Substitutions in a Minibinder Against an Actinomycete DNA Helicase

The starting design is a 64-residue minibinder that lays a short strand and two helices against a DNA helicase from Actinomycetes, whose sequence here may be a single domain.

Target: MVPLTTGFRVPQAVVTLTNRLLERLDVDVPAARSLRGDGALRLREVPGPGEAPDAVVAAVRDALEREGSVGVVAADADVPRLRQALAGAGVDAAGPQALGARVAVVPASVVKGLEYDHVVAVEPAAIAEAEAPGDRGLHRLYVVLTRAVSRLEVVHGRPLPF

Starting design: HHPSGGEVYMTEEDAMAEMQFLMYLFMQISKLEKKDPEKYRELRELHYEIMRLFMEAVRRAQQQ

Predicted structure:
Amino acid sequence: MVPLTTGFRVPQAVVTLTNRLLERLDVDVPAARSLRGDGALRLREVPGPGEAPDAVVAAVRDALEREGSVGVVAADADVPRLRQALAGAGVDAAGPQALGARVAVVPASVVKGLEYDHVVAVEPAAIAEAEAPGDRGLHRLYVVLTRAVSRLEVVHGRPLPF
Amino acid sequence: HHPSGGEVYMTEEDAMAEMQFLMYLFMQISKLEKKDPEKYRELRELHYEIMRLFMEAVRRAQQQ
């Protein structure tokens, strides 16, 4: 028993509003809210975009302490810089086409249909802006955020769009 | 404030599970965009409010 685990308080409104949402949807509530023993959601805030590559390297190294694939997902324009930062830090990162790669750096535009045990989502604001204005940017961002099977870390220097 | 009443306790594992669940719900909502755009807009706004409240709580918990 781990009775002294750290935790936090969430407003009851999250539960109440979620129940109202479920009343309007005809969906099976997933029996598998897949709780893995090491599941986590983390927000890593950096002072600005110049700091993001180092934070991404740190996040990837943290993820590599566990088994499983790691997907670094960013706005398409940011992918080359992130690949370069990871390579400079000695992390062997592949593109999304490389089957079996431990770490992949994936443009947000092509992440649909892929899944990773650990996702490092880089700068959600940039991912959302890469689409035209309106809801399409948020849709892409949510597709990105759902690629994580077990752990999700969000690295951001700009305010989150949600 | 007092910690009783209007709050629910979550671990890091619960938070990840809740995020995954909320993202699943968003994907179900998005299926309505073409079929029932009014319902889509209503449920998206509700989902956005849920996400904002949840993520605000996560941010506060991770501030140290």

The binder's strand pairs with the backbone of target Phe8 and Val10. Its first helix sets Met16 among target residues including Ala40, Leu41 and Leu152, and Met23 against target Tyr142, Leu145 and Thr146. Its second helix covers target Leu17, Leu21, Leu43 and Phe162, with salt bridges to target Arg24 and Asp135.

All structures here are modeled, and every statement about binding is a prediction from those models rather than a measurement. Each round substitutes binder residues in the running best, initially the starting design.

Round 1 changes methionine 10 to tyrosine and tyrosine 48 to glycine. Met10 lies against target Phe8 and Val10, and Tyr48 against target Phe162. Predicted affinity is about the same, and the pair is set aside. Tyr10 keeps both neighbors and the backbone hydrogen bond, while Gly48 has no lasting contact, suggesting that the ring at 48 is dispensable.

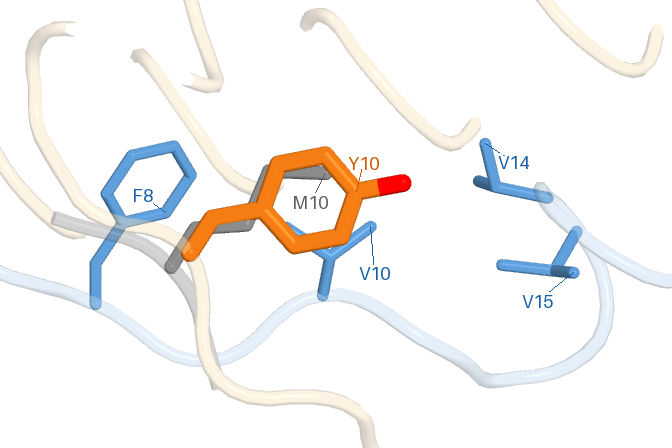
Methionine 10 to tyrosine near target Phe8 and Val10, with the old side chain gray, the new one orange and target residues blue. Only one of the repeated predictions is pictured each time, with dashes for its possible hydrogen bonds; the text follows the consensus of the predictions, so the two can differ.

Round 2 changes glutamine 20 to methionine and tyrosine 48 to threonine. Gln20 hydrogen-bonds to the backbone of target Val149, and Tyr48 touches target Phe162. Little change in affinity is expected. The binder shifts, with Met20 meeting target Leu41 and Leu43 and Thr48 hydrogen-bonding to target Tyr142. Binder Met16 exchanges several partners, so gains and losses may cancel.

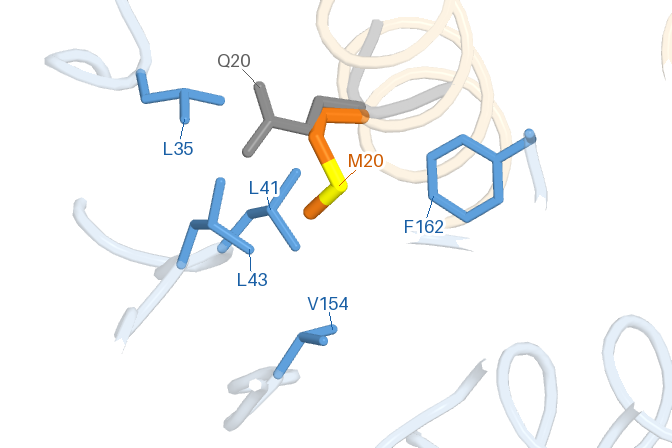
Glutamine 20 to methionine near target Leu41 and Leu43, with the old binder laid onto the new pose.

Round 3 takes glutamate 33 to arginine and histidine 47 to glutamine. Glu33 grazes target His139, while His47 rests on target Leu21 and Tyr142. The prediction is for similar affinity. In a shifted pose, Arg33 forms a salt bridge with target Glu115 and Gln47 only brushes target Tyr142. Some strand pairing is lost, perhaps offsetting the new bridge.

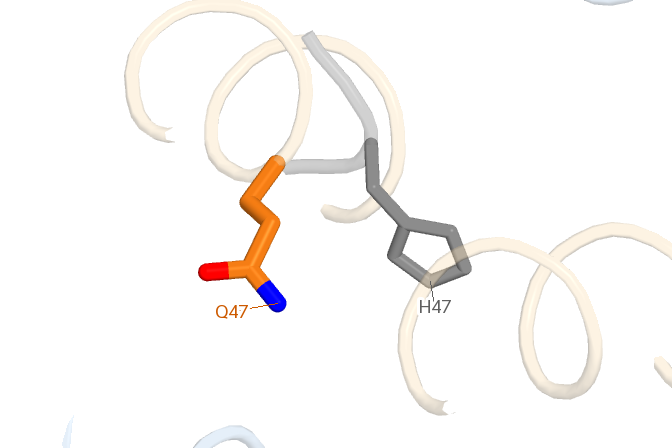
Histidine 47 to glutamine, with the old binder laid onto the new pose.

Round 4 changes glutamate 13 to arginine and tyrosine 40 to arginine. Glu13 sits against target Gly37, and Tyr40 hydrogen-bonds to target His139. Together they are expected to reduce affinity greatly. The variant cannot be placed reliably, so no contacts explain the loss.

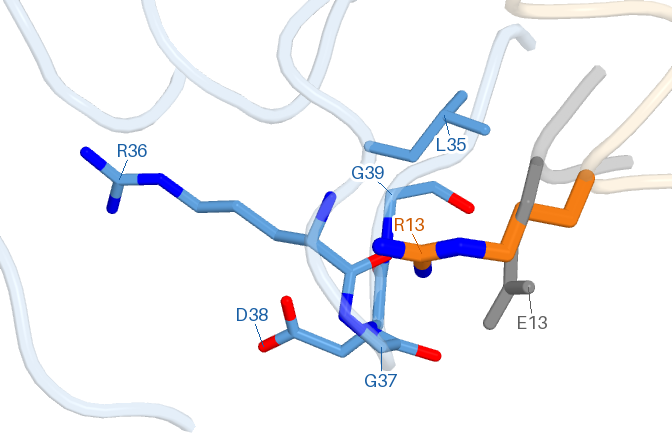
Glutamate 13 to arginine near target Arg36, Gly37 and Asp38, with the variant laid onto the earlier pose.

Round 5 changes glutamate 18 to tyrosine and glutamine 20 to histidine. Glu18 forms a salt bridge with target Arg33, and Gln20 bonds to the backbone of target Val149. Expected affinity hardly moves, and the starting design remains the running best. Tyr18 touches target Val14 and hydrogen-bonds to target Thr18, while His20 bonds to the backbone of target Ala148. This looks like an even trade of polar interactions.

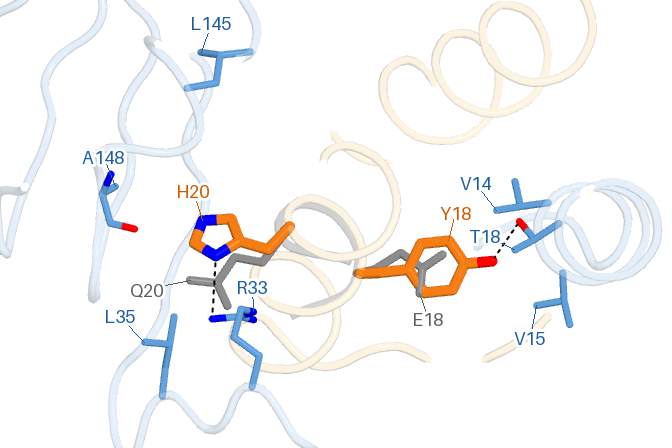
Glutamine 20 to histidine and glutamate 18 to tyrosine, with target Val14, Thr18, Arg33 and Ala148.

Round 6 takes glutamate 13 to lysine and methionine 16 to phenylalanine. Glu13 touches target Gly37, and Met16 lies between the target segments Gly39 to Leu41 and Ser150 to Leu152. The pair is expected to enhance affinity and becomes part of the running best. Phe16 keeps most of these neighbors, exchanging target Leu41 for Ala148, and its rigid ring may fill the site better than a flexible methionine. Lys13 only skims target Asp38 and Gly39, but a positive charge plausibly suits the aspartate. Either substitution could be responsible.

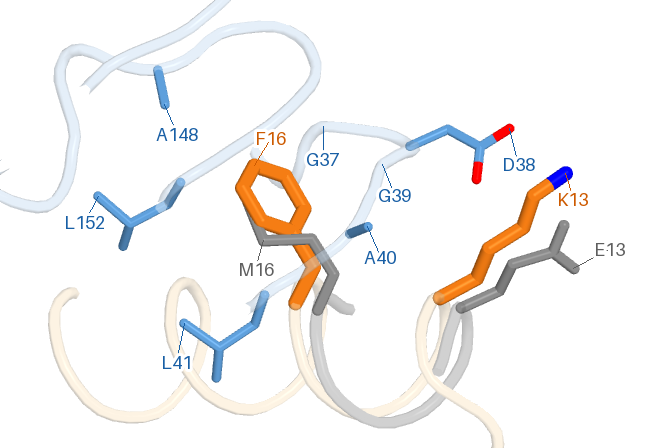
Methionine 16 to phenylalanine and glutamate 13 to lysine, with target Asp38, Ala40, Ala148 and Leu152.

Round 7 changes tyrosine 24 to glutamate and leucine 32 to isoleucine. Tyr24 leans on target Val27 and Ala32, and Leu32 grazes target Leu25. Predicted affinity is enhanced, and both substitutions are carried forward. Glu24 lightly touches target Pro30 and Thr146, while Ile32 has no stable partner. These sparse contacts do not explain the gain.

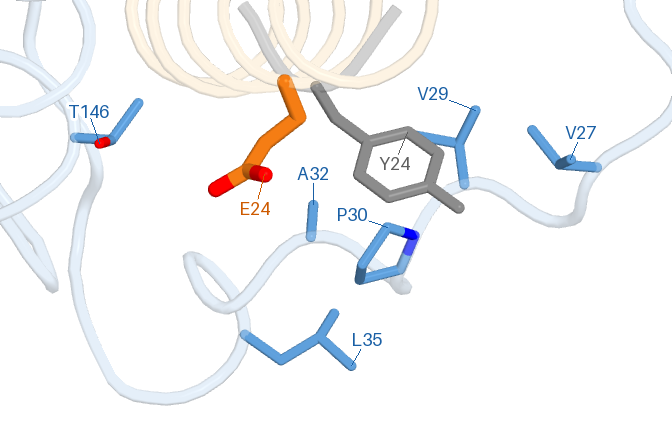
Tyrosine 24 to glutamate, with target Val27, Pro30, Ala32 and Thr146.

Round 8 changes tyrosine 9 to serine and phenylalanine 16 to methionine. Tyr9, on the strand, covers target Gly7, while Phe16 occupies the site around target Ala40 and Leu152. A large reduction in affinity is expected, and no dependable pose emerges. Since the starting design docks with Met16, that reversal alone seems an incomplete explanation; serine may also support the strand less well than tyrosine.

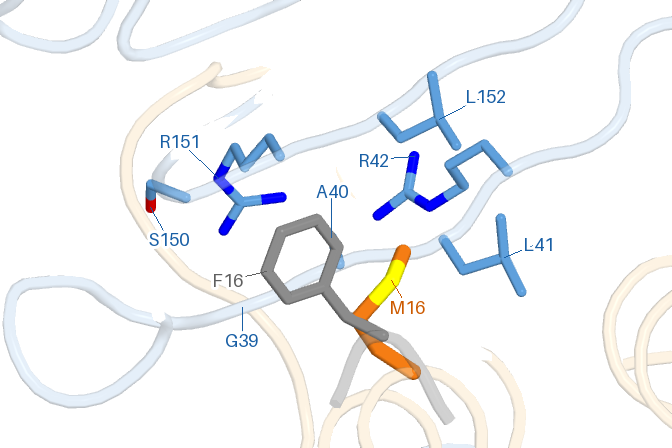
Phenylalanine 16 to methionine near target Ala40 and Leu152, with the variant laid onto the earlier pose.

Round 9 takes methionine 27 to serine and isoleucine 50 to tyrosine. Met27 contacts target His139, Val143 and Thr146, and Ile50 contacts target Leu17, Thr18 and Leu21. This combination is expected to reduce affinity sharply. Tyr50 keeps its neighbors and adds a hydrogen bond to target Thr18, but Ser27 loses steady contact. The uncovered helix surface may be the cost, although the bulkier tyrosine could also fit poorly.

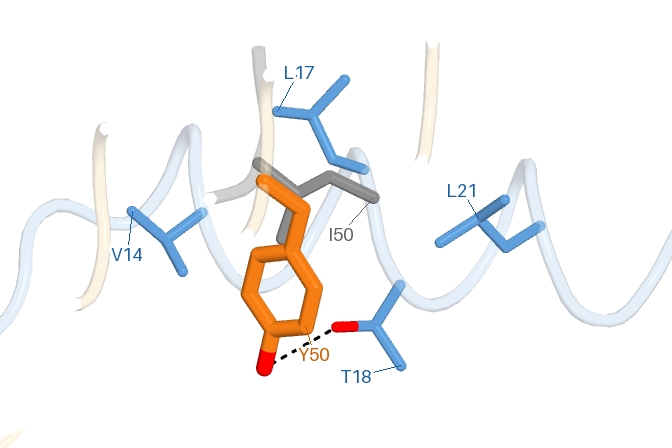
Isoleucine 50 to tyrosine, with target Val14, Leu17, Thr18 and Leu21.

Round 10 changes leucine 43 to methionine and leucine 53 to alanine, both on the second helix. Leu43 rests on target Arg24, and Leu53 skims target Pro11, Ala13, Val14 and Leu17. Reduced affinity is predicted. Met43 additionally reaches target Leu21 and Leu25, whereas Ala53 retains only faint contact with target Pro11 and Val14. Lost nonpolar cover at 53 may outweigh the additions, though neither change is tested alone.

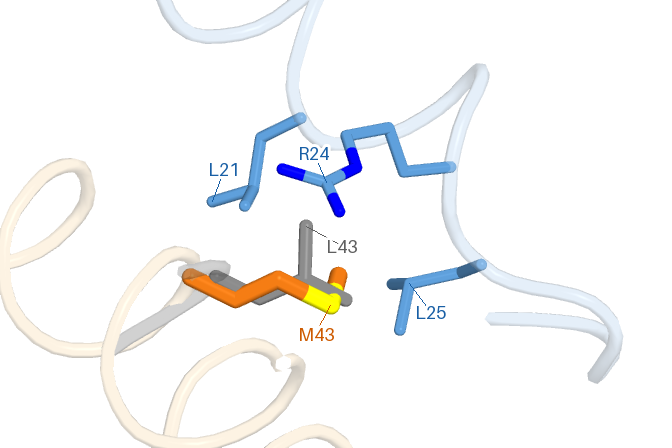
Leucine 43 to methionine, with target Leu21, Arg24 and Leu25.

Round 11 changes alanine 15 to tyrosine and phenylalanine 16 to glutamine. Ala15 tucks against target Phe8 and Leu41, beside the site Phe16 fills at target Ala40 and Leu152. Modeled affinity falls steeply, and the binder's placement becomes uncertain. Tyrosine may crowd a space suited to a methyl group, and glutamine would put a polar amide where a hydrophobic ring sat.

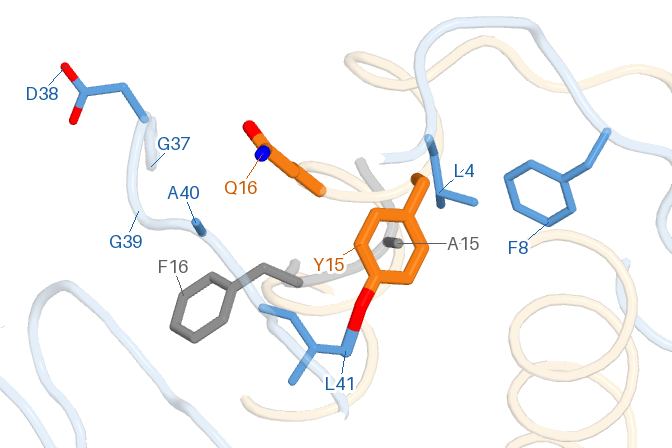
Phenylalanine 16 to glutamine and alanine 15 to tyrosine, with target Phe8, Ala40 and Leu41.

Round 12 takes glutamate 24 to aspartate and leucine 53 to phenylalanine. Glu24 grazes target Pro30 and Thr146, and Leu53 grazes the patch around target Pro11. No appreciable change in affinity is expected, so neither is kept. Asp24 forms a salt bridge with target Arg33, and Phe53 settles on target Pro11, Ala13 and Leu17. Contacts lost by binder His47 and Met51 may balance these gains.

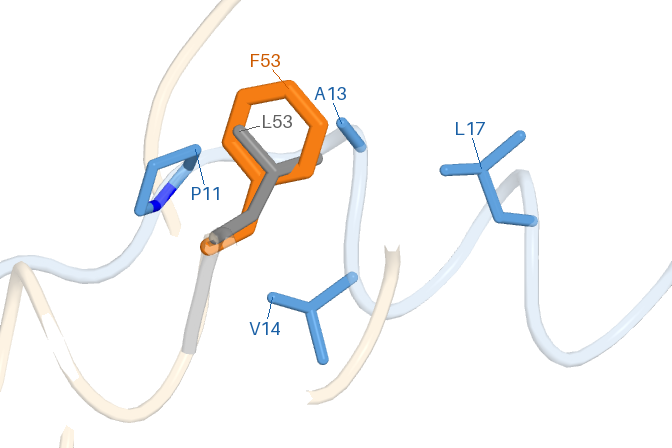
Leucine 53 to phenylalanine, with target Pro11, Ala13, Val14 and Leu17.

Round 13 changes methionine 10 to isoleucine and lysine 13 to methionine. Met10 touches target Phe8 and Val10, and Lys13 now lies against target Asp38 and Gly39. Predicted affinity stays level with the running best. Ile10 preserves the strand contacts, and Met13 runs along target Gly37 to Gly39. A positive charge at 13 therefore seems unnecessary.

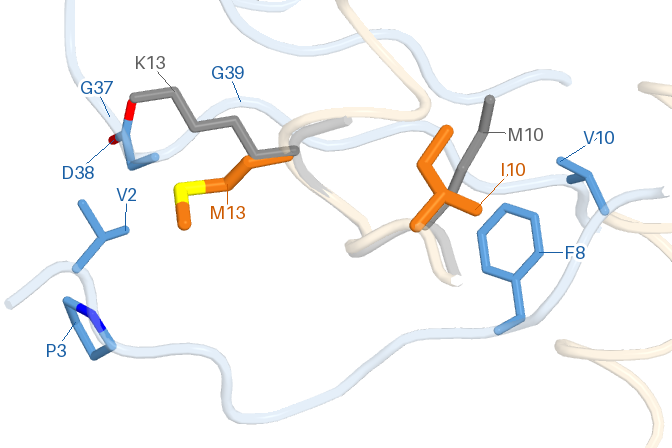
Lysine 13 to methionine and methionine 10 to isoleucine, with target Phe8, Val10, Asp38 and Gly39.

Round 14 changes lysine 13 to isoleucine and alanine 15 to lysine. Lys13 borders target Asp38 and Gly39, and Ala15 faces target Phe8 and Leu41. The substitutions are expected to reduce affinity severely. No trustworthy pose results, but, as in round 11, a large residue at 15 is a plausible cause, here also bringing a charge to a nonpolar surface.

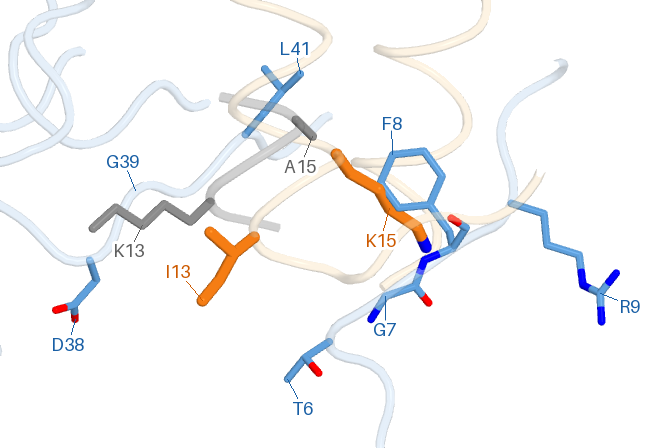
Lysine 13 to isoleucine and alanine 15 to lysine near target Phe8, Asp38 and Leu41, with the variant laid onto the earlier pose.

Round 15 takes methionine 19 to valine and methionine 23 to phenylalanine. Met19 reaches target Leu41 and Phe162, and Met23 lies on target Tyr142, Leu145 and Thr146. Much lower affinity is predicted. The binder shifts and loses strand contacts, with Val19 keeping only target Leu41 and Phe23 moving to target Ala40, Leu41 and Leu152. Branched or rigid side chains may be unable to follow the surface as the methionines do.

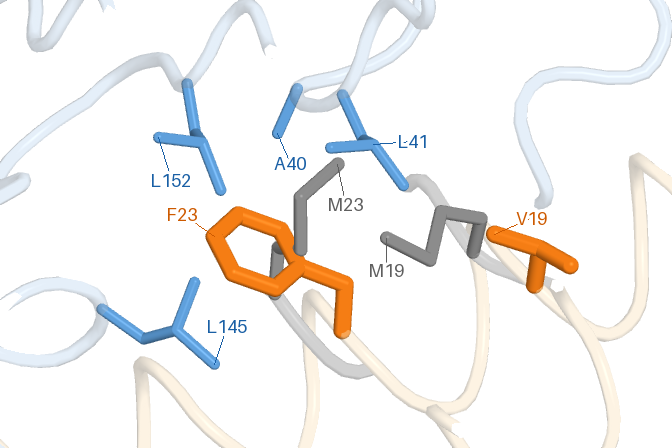
Methionine 23 to phenylalanine and methionine 19 to valine near target Leu41, Leu145 and Leu152, with the old binder laid onto the new pose.

Round 16 changes isoleucine 29 to phenylalanine and glutamate 42 to histidine. Ile29 touches target Leu21, and Glu42 forms a salt bridge with target Arg24. Expected affinity drops greatly, with no reliable pose to inspect. Removal of the negative charge, crowding by the ring, or both could be responsible.

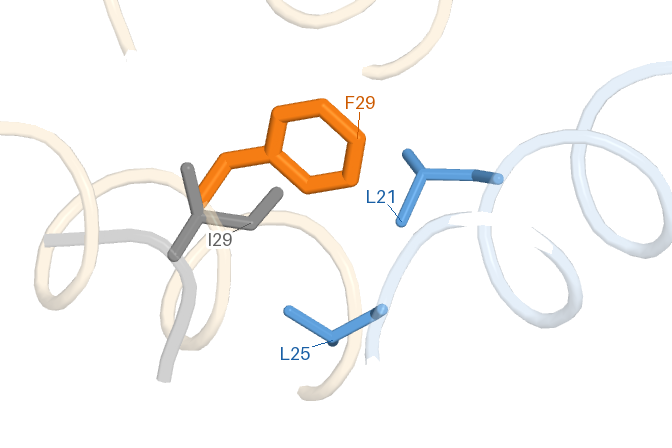
Isoleucine 29 to phenylalanine near target Leu21 and Leu25, with the variant laid onto the earlier pose.

Round 17 changes serine 4 to phenylalanine and phenylalanine 26 to isoleucine. Ser4, in a loop, has no regular partner, while Phe26 meets target Asp135, Leu138, His139 and Tyr142. Affinity is predicted to hold about steady, and the running best stands. Phe4 remains free, and Ile26 just brushes target Leu138. New contacts from binder Met23, Glu24 and Leu25 may compensate.

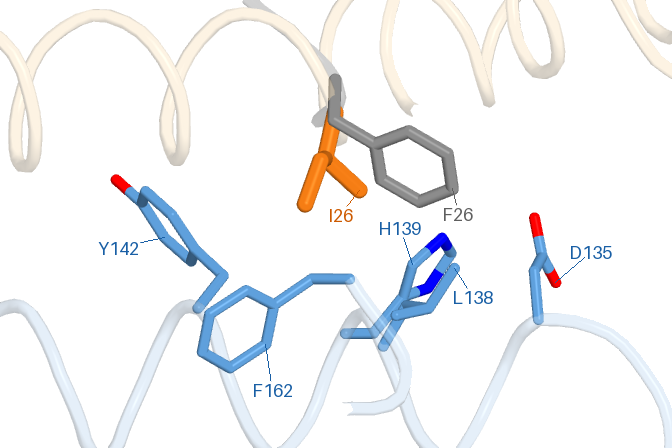
Phenylalanine 26 to isoleucine, with target Asp135, Leu138, His139 and Tyr142.

Round 18 takes glutamate 7 to glutamine and leucine 22 to histidine. Glu7 touches target Val10 and forms a salt bridge with target Arg9, while Leu22 grazes target Thr18. The pair is expected to reduce affinity greatly. Gln7 keeps its neighbors without the bridge, and His22 presses against target Thr18. The lost charge pairing may matter, as may a polar ring in place of leucine.

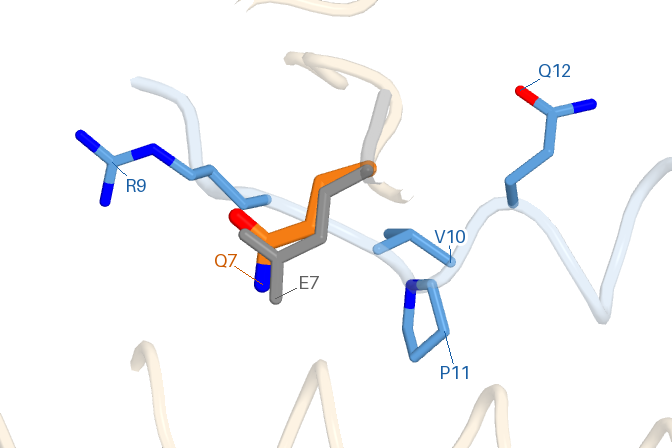
Glutamate 7 to glutamine, with target Arg9 and Val10.

Round 19 changes glutamate 18 to tyrosine and alanine 61 to glycine. Glu18 now only skims target Val14 and Thr18, and Ala61 rests on target Phe8. Enhanced affinity is expected, and both substitutions are kept. Tyr18 lies on target Val14 and hydrogen-bonds to target Thr18. Gly61 scarcely reaches target Phe8, which binder Glu12 and Gln62 now contact. Tyr18 brings no net gain in round 5, perhaps because there it replaces a salt bridge, but the accompanying substitutions also differ.

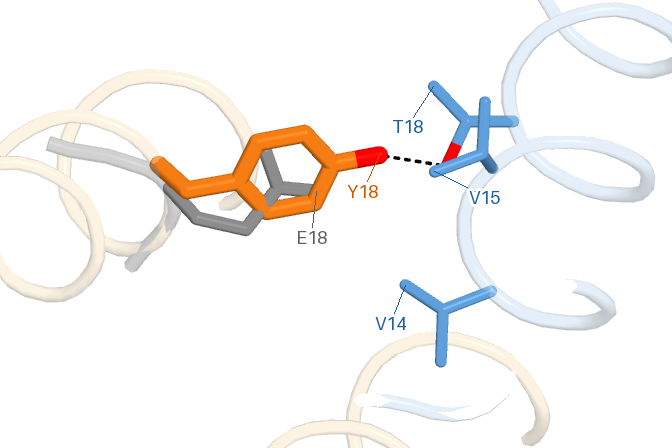
Glutamate 18 to tyrosine, with target Val14, Val15 and Thr18.

The best design overall comes from round 19 and carries Lys13, Phe16, Tyr18, Glu24, Ile32 and Gly61. Its interface is modeled with confidence, and its predicted affinity is far above that of the starting design.

Final design: HHPSGGEVYMTEKDAFAYMQFLMELFMQISKIEKKDPEKYRELRELHYEIMRLFMEAVRRGQQQ

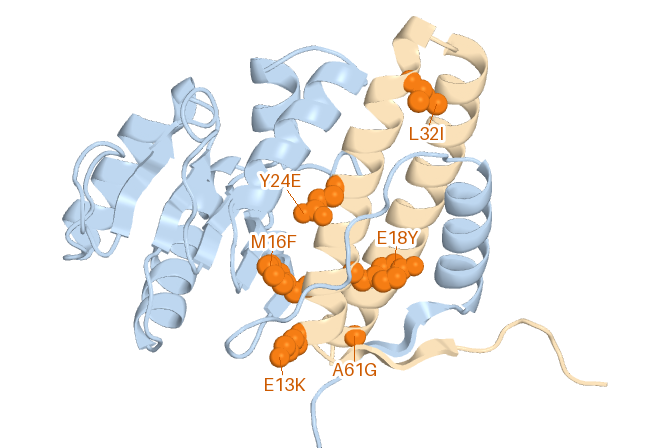
The final complex, with the target pale blue, the binder pale orange and side chains that differ from the start as orange spheres.

Against this target, the predictions favor a binder strand paired with target Phe8 and Val10, with an acidic residue at position 7 facing target Arg9 and methionine, isoleucine or tyrosine at 10. On the first helix they favor a small residue at 15, an aromatic ring at 16 beside target Ala40 and Leu152, tyrosine at 18 reaching target Thr18, and flexible nonpolar side chains at 19, 23 and 27. Aliphatic binder residues at 29, 50 and 53 suit the surface around target Leu17 and Leu21, and acidic ones at 24 and 42 pair with target Arg33 and Arg24 in the final model. Binder positions 4, 26 and 48 appear more tolerant.

Because the substitutions come in pairs, each preference is an inference. With that limit, the predictions favor avoiding bulk at 15, large rings at 23, 29 and 50, polar replacements at 16, 22 and 27, and loss of the negative charges at 7 and 42.